# Side-chain requirements of a nanobody against a bacterial YybH family protein

The target, a bacterial YybH family protein: MTEVFQRGDVDAVLSHYTEDAAVAFEPGKPVSGAAALRAGFEAFAAVTPVFHYDRGHDVMISGDVAVHIAPWTMTGTAPGGTAITEQGLSVATLRRQPDTTWKIAVDNPYGDHLLTAME

The starting nanobody, numbered sequentially like the target: QVQLQESGGGLVQAGGSLRLSCAASGRTDSIKVTAWFRQTPGKEREFVAAIFQDLPLRLYADSVKGRLTISRGNAKNTVSLQMNVLKPDDTAVYYCAAGDSVSLRDFDYWGQGTQVTVSS

Modelled complex:
Amino acid sequence: MTEVFQRGDVDAVLSHYTEDAAVAFEPGKPVSGAAALRAGFEAFAAVTPVFHYDRGHDVMISGDVAVHIAPWTMTGTAPGGTAITEQGLSVATLRRQPDTTWKIAVDNPYGDHLLTAME
Amino acid sequence: QVQLQESGGGLVQAGGSLRLSCAASGRTDSIKVTAWFRQTPGKEREFVAAIFQDLPLRLYADSVKGRLTISRGNAKNTVSLQMNVLKPDDTAVYYCAAGDSVSLRDFDYWGQGTQVTVSS
């Protein structure tokens, strides 16, 4: 994903998502539809993000549904070299496709946001 | 075209707060992103924060995260920057910028700037 973002190839990023996928670019505010997802990924591509999953992940599979949970950090650079960092708990739901590949159906990078909002 | 006008700058002591506003006029329906930049003499403009028109997404420079908040203003076609716990390093001319695309690299419209001075 990092190299695809750096090339600005949003079509490649979108190919990992189902057609009806929902993505929360901000905590608790999912969007869906090709135009909204493209806009979000294009915005992130502008900061050349590098994602890190240093704390590992959990994957739970039942039939054609999977849940992937991983803490993540991101480092990126805005115009002029300005640092932008983000972090969260990714909670993604995946759906197995007819061709046996897995695609993301719900992408929630802020799976812990209700716990952090209590702070 | 689009015209941007900043307001709300001024002098404040360290630890204080200011609220900047950016009013857009003209053909504002083309705007996809609005951002704040700041500049000190002798340095390049520095990204501060951005808000996107058509998706719920806000981005912040690490140097301001947790202290500055970009939001839609109450008035039509306004964007605000709430600045809390200000530090002398926040002293700069703050510019509003807007773009017809979601790119953060190219902004089509710029305001004239508003001075923020934070005394120690």

All structures here are computed, and every effect on binding is a prediction drawn from them, not a measurement.

## CDR2 and the target's aromatic patch

The first step, L57→Q/R105→L, is predicted to weaken binding severely. In CDR2, L57 rests against target F25 and F44, while R105 in CDR3 only grazes the target. The variant cannot be placed reliably, but a polar amide plausibly suits those rings poorly. The starting design remains the parent.

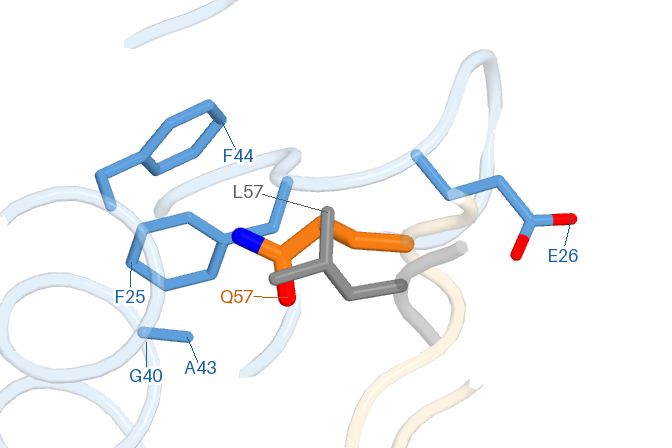
L57→Q near target F25 and F44, with the old side chain gray, the new one orange and target residues blue. Throughout, dashed lines are the polar contacts of just the one model drawn; the text follows the consensus of the predictions, so the two can differ.

L57→I/R58→E is inferior by the score, and its pose is also uncertain. The parent's R58 forms a salt bridge and a backbone hydrogen bond with target E26, so a glutamate here may be repelled.

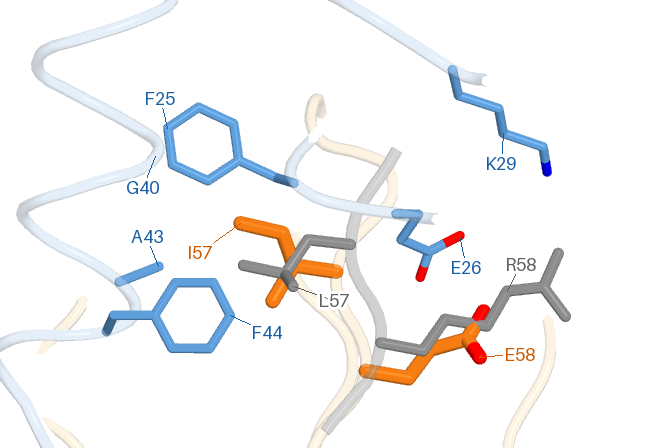
L57→I/R58→E beside target F25, E26, K29 and F44.

L55→F/L57→Y is predicted to impair binding. Both CDR2 positions lose target F25: F55 lies on target A39, G40 and A43, and Y57 keeps only F44. Framework K65 also loses its salt bridge to target E86, suggesting that the rings shift the fit.

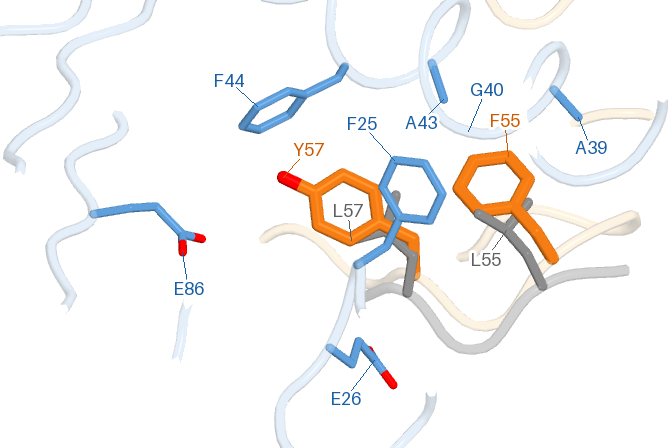
L55→F/L57→Y with target F25, A39, G40, F44 and E86.

L55→I/R105→N is predicted to strengthen binding and becomes the parent. I55 retains target A39 and G40 but gives up F25, N105 merely brushes target P79, and framework F47 gains contact with that proline. These modest shifts do not reveal which mutation helps.

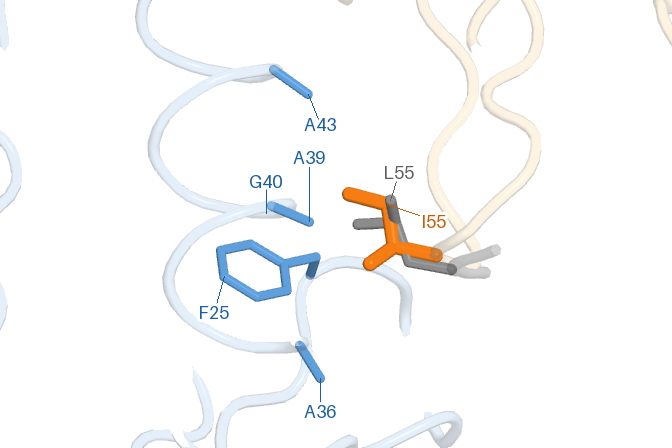
L55→I near target F25, A39 and G40.

I55→F/R58→K is predicted to be highly damaging. F55 spreads further, adding target F25, V31 and A36. K58 keeps the backbone hydrogen bond to target E26 but not the salt bridge, so positive charge alone may be no substitute for arginine's longer, forked side chain.

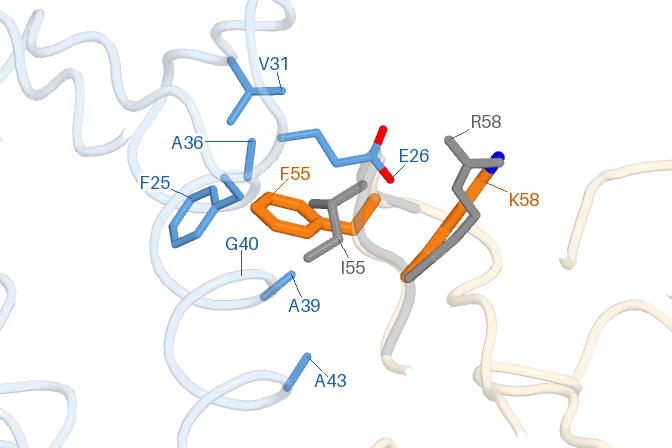
I55→F/R58→K among target F25, E26, V31 and A36.

P56→N alone is predicted to weaken binding. This CDR2 proline sits against target K29 and V31, whereas asparagine leaves both and scarcely reaches E26. Proline probably supplies both nonpolar surface and a constrained loop shape.

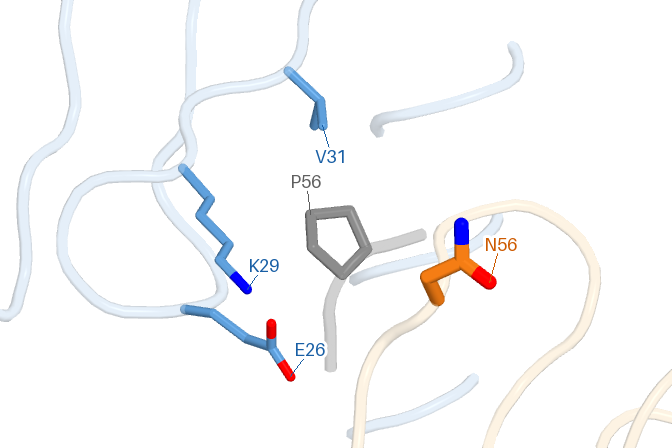
P56→N beside target E26, K29 and V31.

## CDR3 at the helix edge

V102→Q/N105→F is predicted to be tolerated, with no clear change, and the parent stays. Q102 keeps contact with target E42 but loses A43 on the same helix, while F105 settles against target A78 and P79. The loss and gain may cancel.

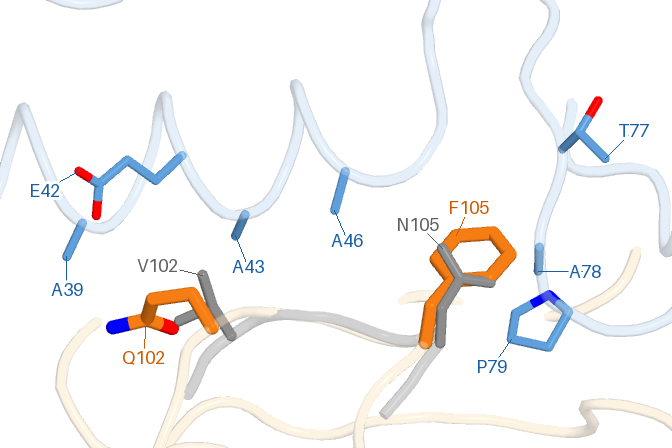
V102→Q/N105→F near target E42, A43, A78 and P79.

## CDR2 from position 55 to 59

L57→S/R58→Q is far inferior by the score. Serine hardly reaches the target, where the parent's leucine covers A43 and F44. Glutamine hydrogen-bonds to target E26 but cannot form a salt bridge. Either loss could account for the result.

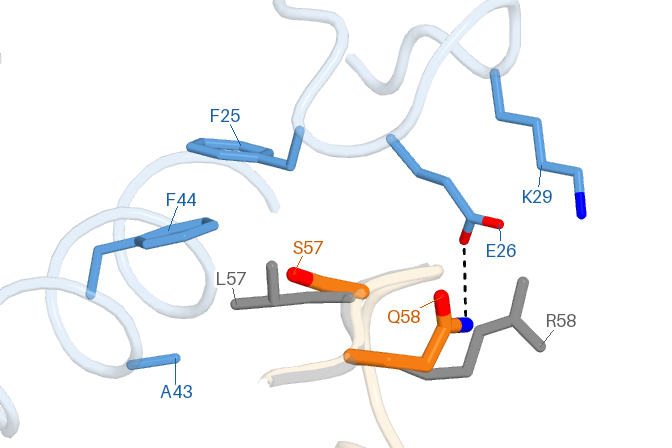
L57→S/R58→Q facing target E26, A43 and F44.

L59→D is predicted to impair binding greatly, although L59 makes only glancing contact with target V47 and I84. No dependable pose emerges. A charge may be costly between these nonpolar residues, or leucine may support the nanobody's own structure.

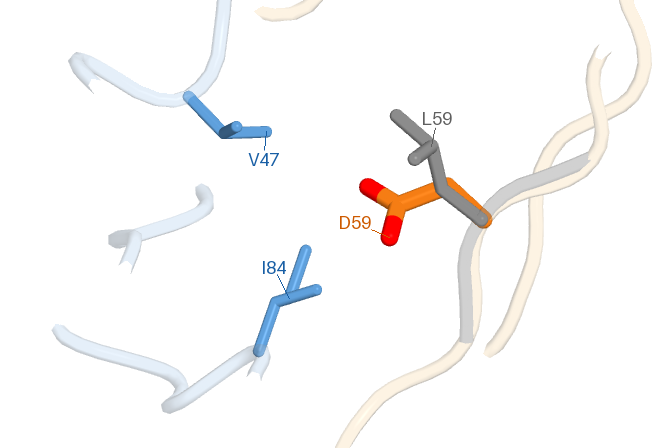
L59→D, laid onto the parent's pose, near target V47 and I84.

L57→W/N105→L is predicted to be damaging. Tryptophan adds target F25 and E26 to leucine's contacts, L105 stays peripheral, and framework F47 loses target P79. The wider coverage brings no net benefit, perhaps because the bulky ring displaces neighboring contacts.

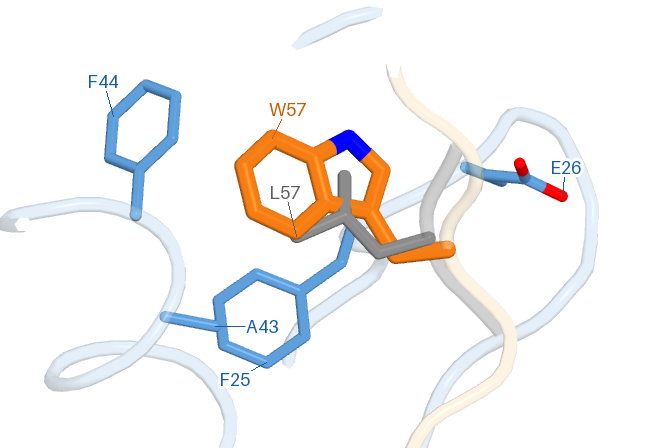
L57→W against target F25, E26, A43 and F44.

For I55→Y/R58→V, binding is predicted to weaken sharply, and the variant's placement is unresolved. Valine cannot preserve the salt bridge to target E26, and tyrosine may be awkward over target A39 and G40.

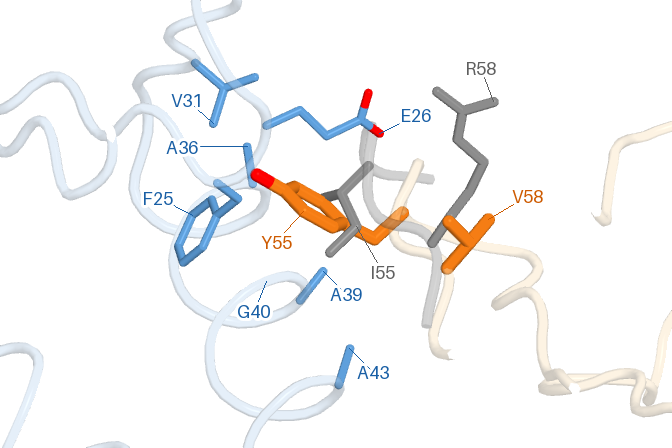
I55→Y/R58→V near target E26, A39 and G40.

## The two loops around the target helix

L104→I is predicted to improve binding and is carried forward. This CDR3 side chain trades target A46 for V47 and A78 while keeping P79, and its neighbor N105 gains a hydrogen bond to the backbone of target A46. Branching closer to the backbone seems to seat the loop better, even though binder F47 loses target P79 and I55 loses G40.

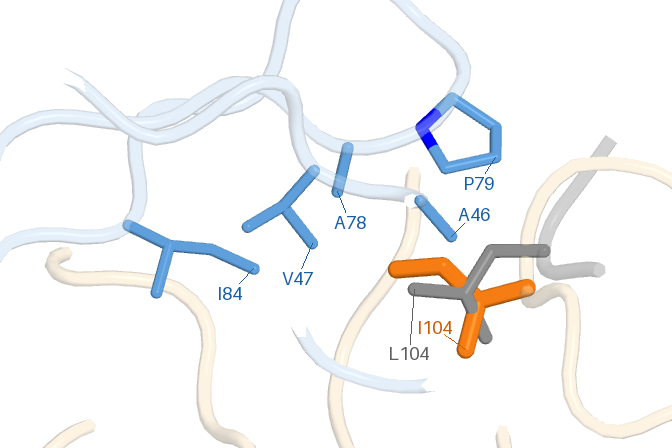
L104→I among target A46, V47, A78 and P79.

F52→W/L57→M is superior by the score and becomes the new parent. W52 in CDR2 stays on target A43, while M57 spans F25, A43 and F44, adding A43 to the parent's contacts. Flexible methionine may mold to this patch, although tryptophan could equally contribute. R58 loses its backbone hydrogen bond to target E26 but keeps the salt bridge.

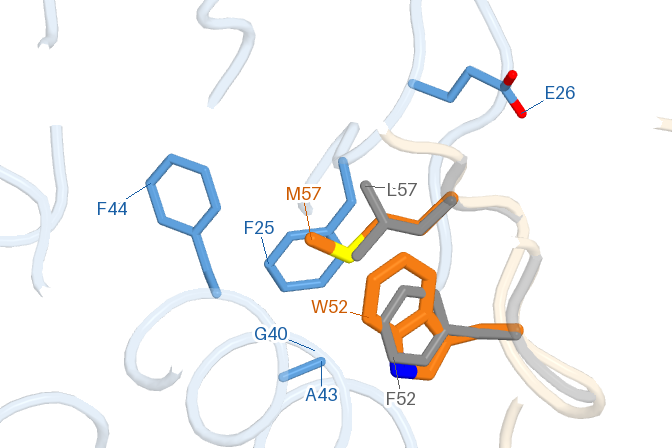
F52→W/L57→M near target F25, A43 and F44.

M57→L/N105→W is predicted to weaken binding. The restored leucine holds only target F25, losing A43 and F44. W105 preserves the hydrogen bond to target A46 and adds packing on A46, A78 and P79. The result is consistent with a preference for methionine at 57, without isolating it.

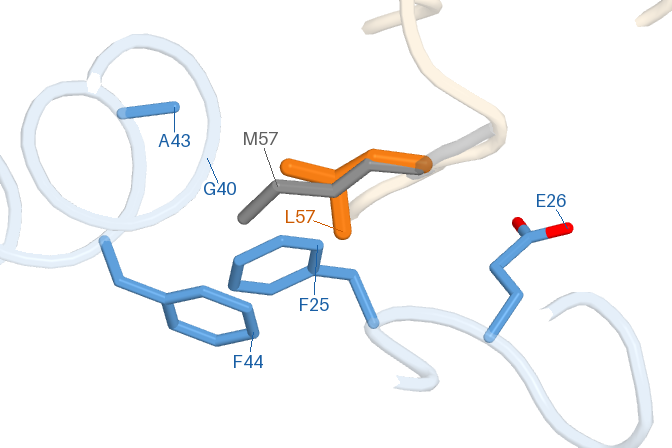
M57→L beside target F25, A43 and F44.

D106→R is predicted to be neutral and is not adopted. Neither side chain at this CDR3 position makes lasting contact with the target, which probably explains why reversing the charge matters so little.

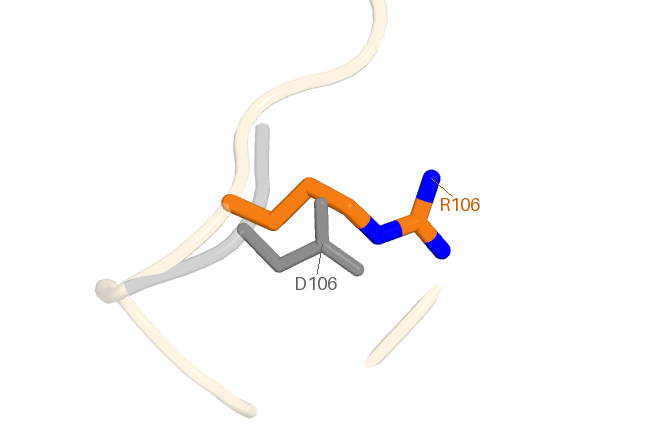
D106→R, with no target residue close enough to be drawn.

W52→V/P56→S is predicted to be severely damaging. Valine almost loses touch with target A43, and serine, like asparagine earlier, abandons target K29 and V31. Binder I55 shifts from target A39 toward F25 and V31, suggesting that the loop loses its seating.

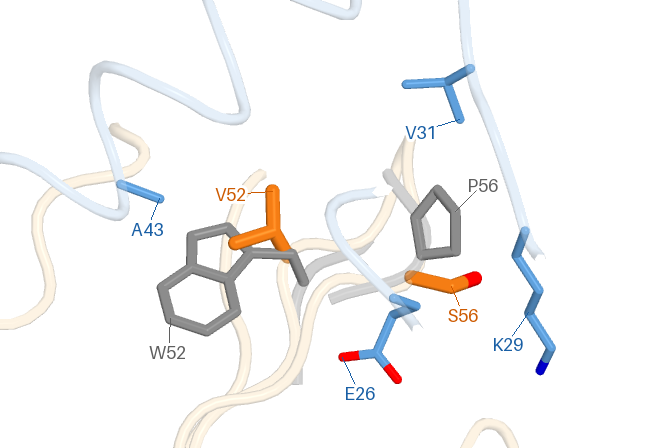
W52→V/P56→S near target E26, K29, V31 and A43.

## The interface as a whole

The best design carries F52→W/L55→I/L57→M/L104→I/R105→N. It is far superior to the starting nanobody by the score, and its interface is modeled with confidence.

Its sequence: QVQLQESGGGLVQAGGSLRLSCAASGRTDSIKVTAWFRQTPGKEREFVAAIWQDIPMRLYADSVKGRLTISRGNAKNTVSLQMNVLKPDDTAVYYCAAGDSVSINDFDYWGQGTQVTVSS

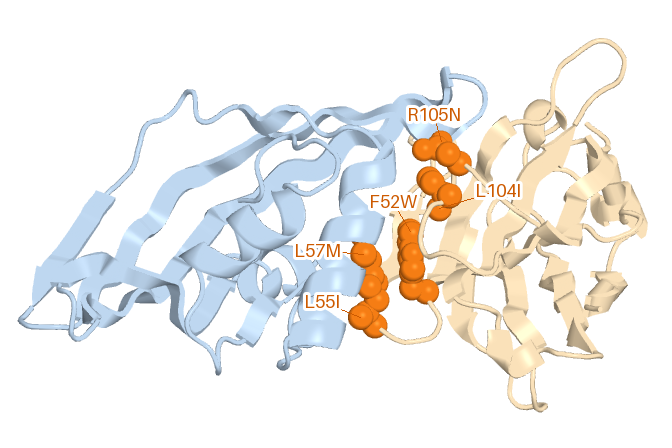
The final complex, with the target pale blue, the nanobody pale orange and side chains that differ from the start as orange spheres.

The predictions favor a largely nonpolar CDR2: a large aromatic at 52 over target A43, a compact aliphatic residue at 55 on A36 and A39, proline at 56 against K29 and V31, methionine at 57 across F25, A43 and F44, and leucine at 59. Arginine at 58 supplies the salt bridge to target E26. Of these preferences, only those at 56 and 59 rest on single mutations.

In CDR3, the predictions favor isoleucine at 104 against target V47, A78 and P79. It is flanked by V102 on target E42 and A43 and by N105 bonding to the backbone of A46, while 106 appears permissive. The framework contacts are never varied: binder F37 meets target P79, F47 covers A78, T82 and I84, D62 hydrogen-bonds to A83 and T85, and K65 pairs with E86.

The models argue against replacing binder P56 or R58, placing an acid at 59, putting aromatic rings at 55 or 57, or using small or polar side chains at 57. Close fit appears to matter more to this target than added bulk.